# A helical minibinder against an Mrr domain protein

A tryptophan, bearing its broad aromatic ring on a helix, was the most distinctive residue of the site studied on the restriction endonuclease type IV Mrr domain-containing protein of *Salinisphaera hydrothermalis*. The site also included leucine-bearing strands and a helix rich in basic residues.

Target sequence: MFERFRHPDHIDHTWHQFQCAVVDQTIDTLEPLGWRVKAGHGGTYQSVGGAEVRYVDIHVAEPRRGGLGFVIDAKHFKVAPLNRHELDSTDDYRRRMRAALAIVATSSTTSIPRSVWDQAAQMDRLLIMPVDRAYPRTLKKIARQLLGGRS

Starting binder sequence: HLPRLSRRDVVLLLDIFADLYDDHVERIRGSGPSPSARLAELIQLIARMLQIFRVFARAAERRESSSSEEEEEEEEEEEEEERRRRRRRRRRR

Here is the predicted structure of the unmutated complex.
């Protein structure tokens, strides 16, 4: 009840709409910095203003110059809370893709229990990032930190 | 040992934290939340800030383990200079 009151912004999204919105934010935020966005599993996603519909579970953002990037997994749960397996799954994909950071991007309706925050605190290359008004600026600043250090 | 955060890291962290705090304040004000909802929001804000701090700190540790920071900066300066020369010759499309 109180958490729904706190996060009304994504309540009308389907999980697919939320995933597309996160991909669009990744593109809008990181491509001007010289990054490229790719589908992680041969999916389709809809670009901003584009005619094509795209779907992705997880997407990859990486600098065009080379170097390590992000794996971003968009989670939109309306009933069940985020669980610890989701973090492990995204981090495993980060390792396989050789990305510098795994991002679990959560919708405003996704509840995040204390135990999940505690696990994320022990994961050096994973962030839980609620997709709020600060999300694109935070993503940009983290990306700039990675550009300064080529890992 | 404690990782050494660069001045740039600190500036970025403070900018991020300010953005998160501003968003938090606007979300709480607009919804008229109960005291328990305010506490839950605050706990989540702190958790988000700590997570981001740890990622920056661990990245700083990795940079201290790498002794090639000076070489990378020189290489980046040379690449930037070369790009400027190329832009003067290239069409913009």
């Amino acid at each position: 009840m109180f958490e729904r009151f706190r996060h009304p912004d994504h309540i009308d999204h389907t999980w697919h709409q939320f995933q597309c919105a996160v991909v669009d934010q990744t593109i809008d935020t990181l491509e001007p910095l010289g990054w490229r966005v790719k589908a992680g599993h041969g999916g389709t996603y809809q670009s901003v203003g584009g005619a094509e519909v795209r779907y992705v579970d997880i997407h990859v953002a990486e600098p065009r110059r080379g170097g390590l990037g992000f794996v971003i997994d968009a989670k939109h749960f309306k009933v069940a809370p985020l669980n610890r397996h989701e973090l492990d799954s995204t981090d495993d994909y980060r390792r396989r893709m050789r990305a510098a950071l795994a991002i679990v991007a959560t919708s405003s309706t996704t509840s995040i229990p204390r135990s999940v925050w505690d696990q994320a605190a022990q994961m050096d290359r994973l962030l839980i990032m609620p997709v709020d008004r600060a999300y694109p600026r935070t993503l940009k600043k983290i990306a700039r930190q990675l550009l300064g250090g080529r890992s | 040992h404690l990782p050494r955060l660069s001045r740039r890291d600190v500036v970025l962290l403070l900018d991020i934290f300010a953005d998160l705090y501003d968003d938090h304040v606007e979300r709480i004000r607009g919804s008229g939340p109960s005291p328990s909802a305010r506490l839950a929001e605050l706990i989540q804000l702190i958790a988000r800030m700590l997570q981001i701090f740890r990622v920056f700190a661990r990245a700083a540790e990795r940079r201290e383990s790498s002794s090639s920071e000076e070489e990378e900066e020189e290489e980046e300066e040379e690449e930037e200079e070369e790009r400027r020369r190329r832009r003067r010759r290239r069409r913009r499309r």

All structures and binding effects were computed, and only experiments could confirm them. The binder was 93 residues long, so residues numbered 100 or above belonged to the target. Its first helix lay along the basic stretch from Arg137 to Gln145, while its second crossed Trp117, Leu101 and Leu127. Each mutant was made from the running best and compared with it.

## Around the target's tryptophan

The first mutant had glutamine in place of Arg48, arginine in place of Ala59 and alanine in place of Glu75. Arg48 had rested on Trp117 and Pro130 and formed a salt bridge with Asp132, Ala59 had grazed Gln145, and Glu75 had made no lasting contact. The combination was predicted to improve binding and became the running best. Gln48 kept the packing without the salt bridge, Arg59 lay against Leu146 and hydrogen-bonded to its backbone, and Gln51 gained contact with Ile128. The new anchor at Leu146 may have helped, although no mutation was tested alone.

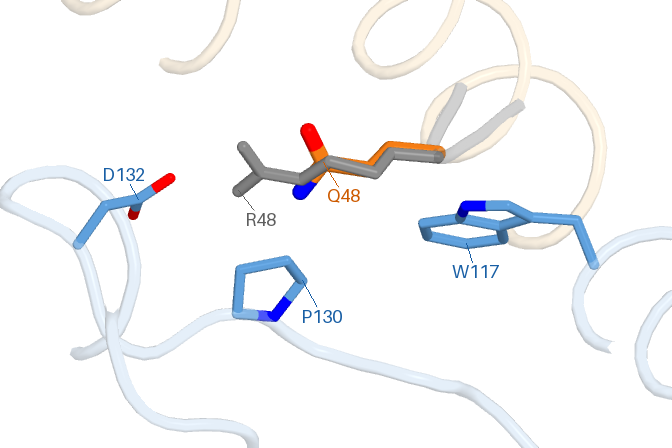
Glutamine in place of Arg48 near Trp117, Pro130 and Asp132, with the old side chain gray, the new one orange and target residues blue. Dashes in these pictures mark polar contacts in a single prediction; a bond that most other predictions lack is treated as absent in the text.

Next came valine in place of Ala47, which had touched Trp117, and alanine in place of Arg63, which had brushed Gln145. Predicted binding was much weaker. Val47 still met Trp117, but the binder shifted, separating Gln44 from that ring and Gln51 from Ile128. Valine's branching next to the backbone may have fitted poorly here.

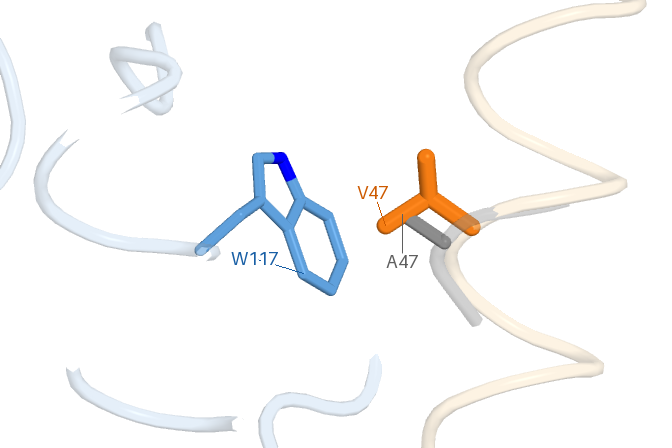
Valine in place of Ala47, beside target Trp117.

Tyrosine in place of Arg27 was paired with methionine in place of Gln51. Arg27 had no stable partner in the running best, whereas Gln51 had contacted Trp117, Leu127 and Ile128, hydrogen-bonding to the backbone of the last. This mutant was far less likely to bind, by the model, and could not be placed reliably. Methionine's side chain cannot replace that bond, a plausible cause, though the tyrosine may have contributed.

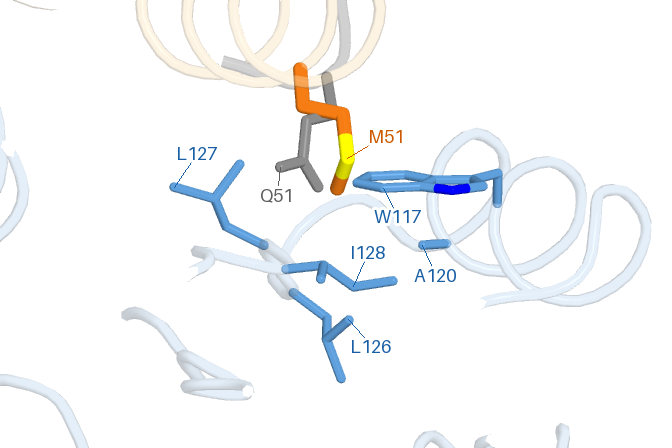
Methionine in place of Gln51, with target Trp117, Leu127 and Ile128.

## The basic helix and its surroundings

Another mutant carried tryptophan in place of Asp15 and phenylalanine in place of Asp19. Asp15 had lain against Lys141, and Asp19 had formed salt bridges with Arg137 and Lys141. The pair was predicted to be strongly deleterious, and no dependable binding geometry emerged. Bulky, uncharged rings probably suited this positive surface poorly.

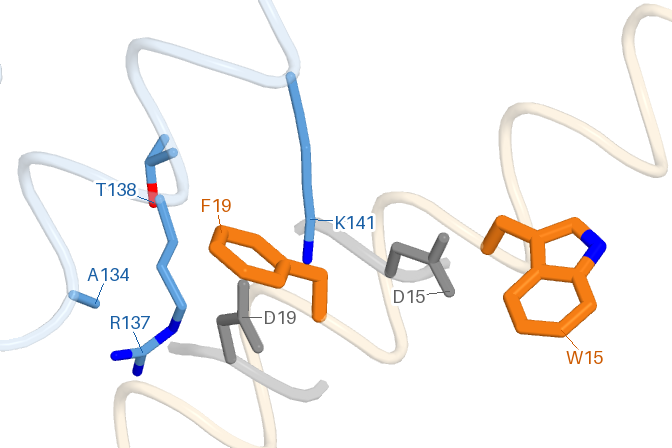
Tryptophan in place of Asp15 and phenylalanine in place of Asp19, overlaid on the earlier pose near target Arg137 and Lys141.

Threonine in place of Leu12 came with alanine in place of Asp23. Leu12 had contacted Lys141, Arg144 and Gln145, while Asp23 had touched Arg133 near the like-charged Asp132. The mutations were predicted to be neutral and were not kept. Thr12 lost Arg144 and Ala23 retained Arg133, while Asp9 gained a hydrogen bond to Gln145 and Glu26 a salt bridge to Arg133. Better electrostatics may have offset reduced packing.

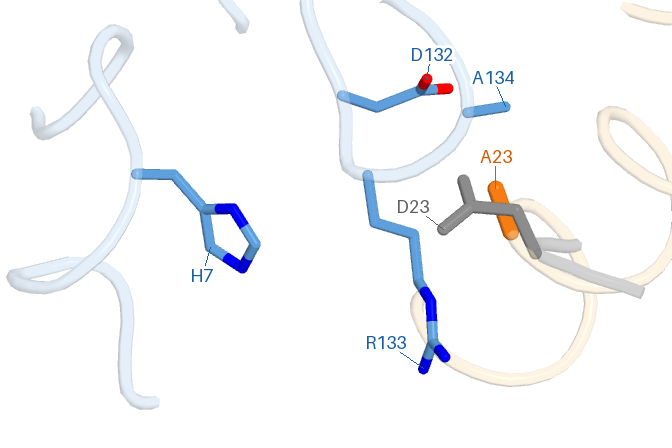
Alanine in place of Asp23, near target Asp132 and Arg133.

Methionine in place of Ile16, a neighbour of Lys141, was combined with lysine in place of Arg54, which had rested on Ala121. The result was expected to be a much weaker binder. Met16 added Ile142, and Lys54 hydrogen-bonded to the backbones of Ala120, Met123 and Leu126. However, the binder moved, with Gln44 and Gln48 leaving Trp117 and Asp15 losing its packing against Lys141. These losses apparently outweighed the new bonds.

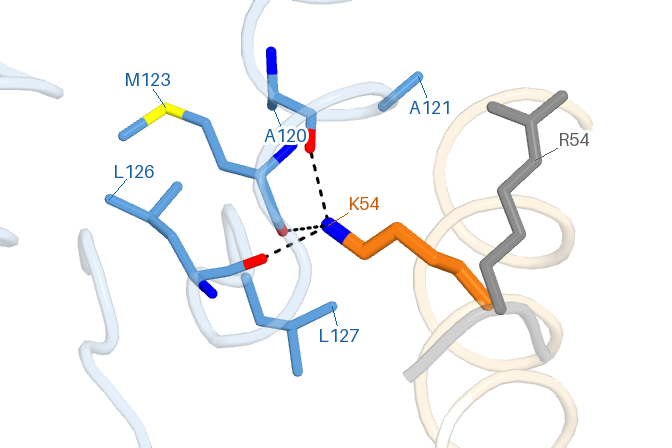
Lysine in place of Arg54, with target Ala120, Ala121, Met123 and Leu126.

The next mutant had aspartate in place of Leu12 and lysine in place of Arg58. The leucine had spanned Lys141, Arg144 and Gln145, and the arginine had both packed and paired with Asp124. Predicted binding fell sharply. Asp12 scarcely reached Lys141, Lys58 kept only the salt bridge, and Arg59 lost its bond to Leu146. A short carboxylate probably could not replace leucine's packing, even among basic residues.

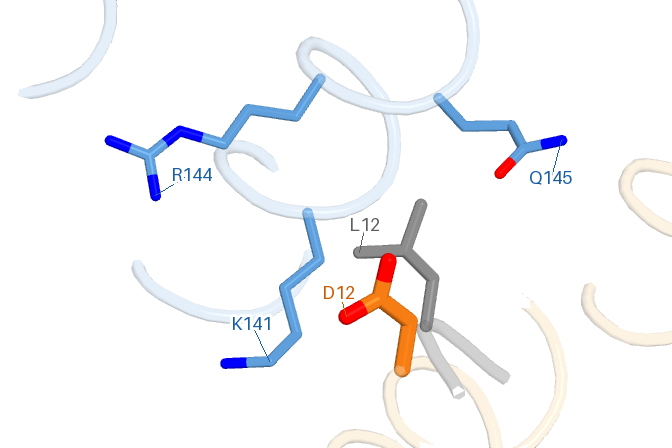
Aspartate in place of Leu12, facing target Lys141, Arg144 and Gln145.

## The leucine patch and flanking loops

Phenylalanine in place of Leu20, glutamine in place of Ile52 and tryptophan in place of Phe56 were introduced together. Leu20 had skimmed Ala134 and Thr138, Ile52 had contacted Leu127, and Phe56 had met Gln145. The set was predicted to impair binding severely, leaving the binder's position uncertain. A polar group against Leu127 or crowding by the larger rings could have been responsible.

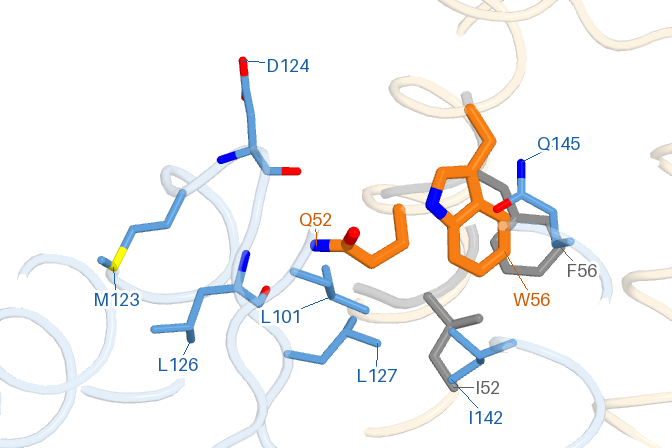
Glutamine in place of Ile52 and tryptophan in place of Phe56, overlaid on the earlier pose near target Leu101, Leu127 and Gln145.

Alanine in place of Asp23, beside Asp132 and Arg133, was then combined with lysine in place of Arg58, the partner of Asp124. Predicted binding was essentially unchanged, and the running best stood. Ala23 only grazed the target, Lys58 touched Asp124 without a salt bridge, and Arg54 gained a bond to the Ala121 backbone. This tolerance of Lys58 suggested that Asp12 had driven the earlier loss.

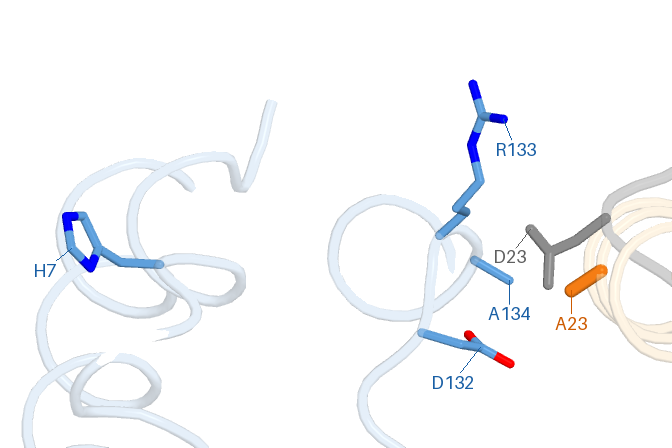
Alanine in place of Asp23, with target Asp132, Arg133 and Ala134.

Further along the second helix came tryptophan in place of Arg59, lysine in place of Arg62 and aspartate in place of Arg63. These arginines had respectively bonded to Leu146, leaned on Arg125 and brushed Gln145. The model made this mutant much less likely to bind. Trp59 contacted Ala100 and Leu146 without the backbone bond, Lys62 remained near Arg125, and Asp63 had no steady partner. The lost bond may have mattered, as may a shift that cost Gln51 its packing against Ile128.

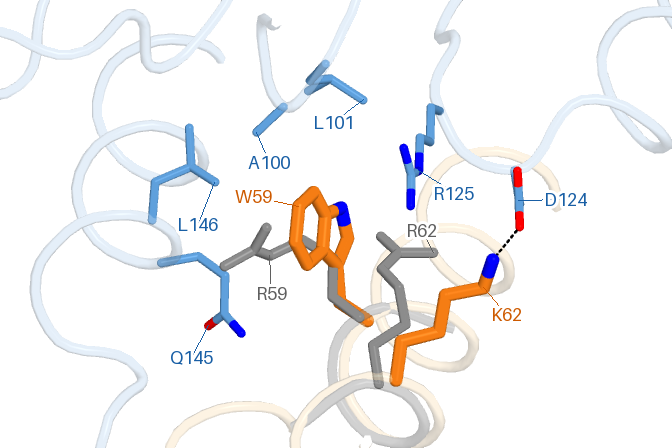
Tryptophan in place of Arg59 and lysine in place of Arg62, near target Ala100, Arg125 and Leu146.

Aspartate in place of Glu26, which had lacked a regular contact, accompanied isoleucine in place of Val55, which had sat on Leu101 and Leu127. The pair was predicted to be neutral and was set aside. Asp26 paired with Arg133, and Ile55 additionally reached Asp124 and Arg125. The contacts did not explain why no benefit followed.

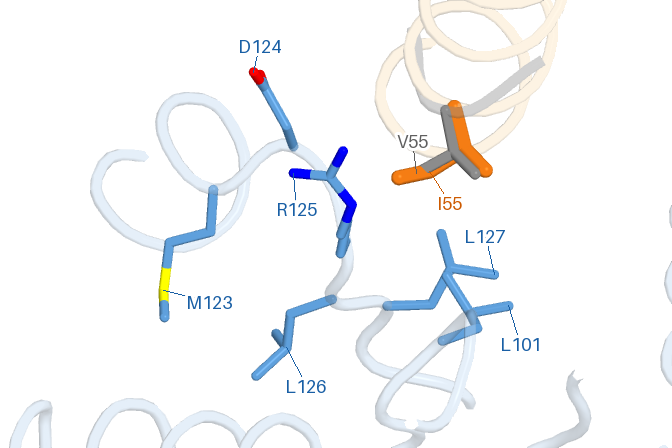
Isoleucine in place of Val55, among target Leu101, Asp124, Arg125 and Leu127.

Leucine in place of Ala47 and phenylalanine in place of Val55 enlarged the side chains facing Trp117 and the two target leucines, respectively. This mutant was expected to be a stronger binder and became the running best. In a shifted pose, Leu47 reached both Arg114 and Trp117, while Phe55 lay on Leu101 and Leu127. Gln44 gained hydrogen bonds to Trp117 and the Ile112 backbone, and Arg58 to the Ala121 backbone. Fuller hydrophobic coverage was a likely reason, though neither mutation could be credited alone.

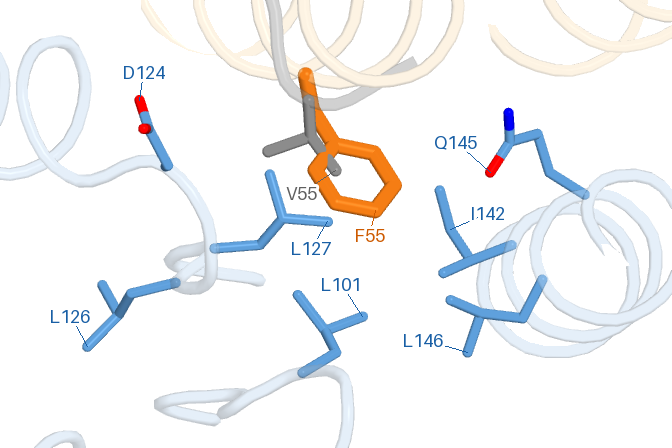
Phenylalanine in place of Val55, against target Leu101 and Leu127.

## Across both contact helices

A further mutant had phenylalanine in place of Leu20, tyrosine in place of Leu47 and asparagine in place of Arg54. Leu47 had covered Arg114 and Trp117, whereas Leu20 had only skimmed Asp132, Ala134 and Thr138, and Arg54 had grazed Ala121. The combination was predicted to be highly deleterious. All three new side chains packed against the target, but the binder moved, and Arg8, Gln44 and Arg59 lost hydrogen bonds. The added bulk may have displaced the helices.

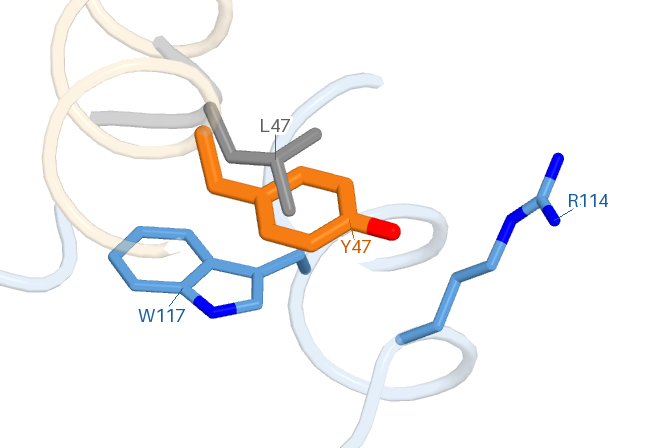
Tyrosine in place of Leu47, beside target Arg114 and Trp117.

Serine in place of Asp15, which had rested on Lys141, was joined by alanine in place of Asp23, which had touched Asp132 and Arg133. The mutations were predicted to be beneficial, and both were carried forward. As the pose adjusted, Ser15 hydrogen-bonded to Lys141, and Ala23 and Glu26 lay against Arg133. Relief of repulsion from Asp132 may have helped, but Ala23 had appeared in two neutral mutants, so the serine or the changed background probably mattered too.

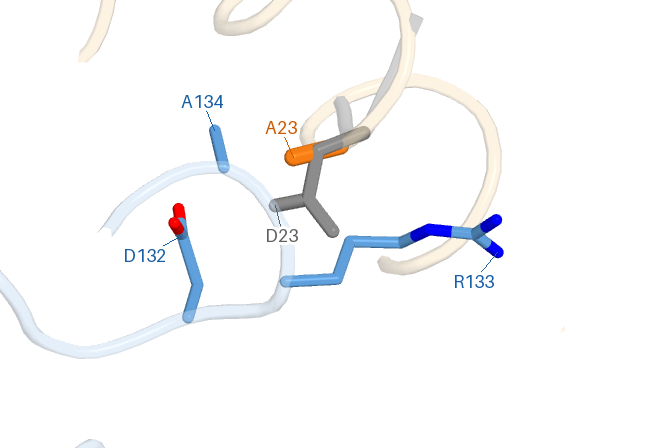
Alanine in place of Asp23, opposite target Asp132 and Arg133.

Tryptophan in place of Ser6, a loop residue without a lasting contact, was tested with alanine in place of Arg62, which had sat near the like-charged Arg125. Predicted binding was far weaker. The binder shifted, and neither new residue engaged the target steadily. The contacts offered no clear explanation, since an apparent repulsion had been removed.

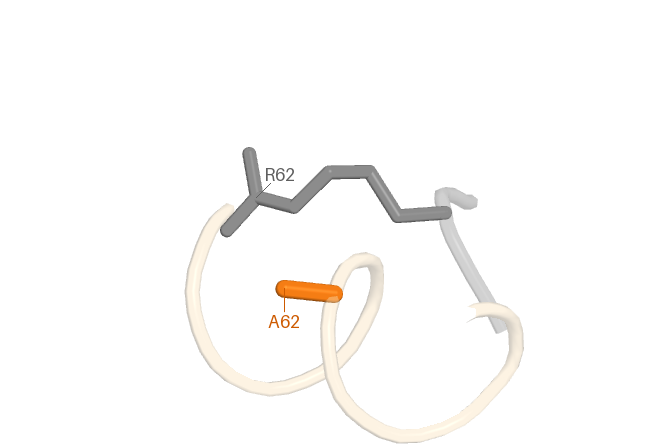
Alanine in place of Arg62, with the old binder overlaid on the new pose and no target residue close enough to draw.

## The interface as a whole

The best design overall was the mutant that introduced serine and alanine into the first helix: HLPRLSRRDVVLLLSIFADLYDAHVERIRGSGPSPSARLAELIQLILQMLQIFRFFARRAERRESSSSEEEEEEAEEEEEEERRRRRRRRRRR

It differed from the start by Ser15, Ala23, Leu47, Gln48, Phe55, Arg59 and Ala75. Its predicted binding was far stronger, and its interface was modelled with confidence.

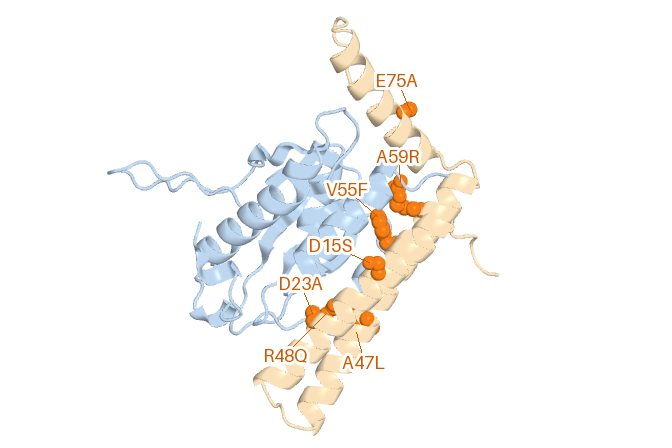
The final complex, with the target pale blue, the binder pale orange and side chains that differ from the start as orange spheres.

On the second helix, the predictions favored leucine at 47 and glutamines at 44, 48 and 51 around Trp117, with Gln51 also bonding to the Ile128 backbone. They favored phenylalanine at 55 over Leu101 and Leu127, flanked by Arg58 pairing with Asp124 and Arg59 reaching Gln145 and Leu146. On the first helix, they favored an uncharged packing residue at 12, serine at 15 beside Lys141, aspartate at 19 for Arg137 and Lys141, and alanine at 23 near Asp132.

Because mutations came in groups, the features to avoid were less certain. Mutants predicted to bind much more weakly included those with aromatic rings at 15 and 19 or at 20, aspartate at 12, valine or tyrosine at 47, or replacements of Gln51, Ile52, Arg54 or Arg62. Added contacts brought no predicted gain when they came at the expense of those on Trp117 or Ile128.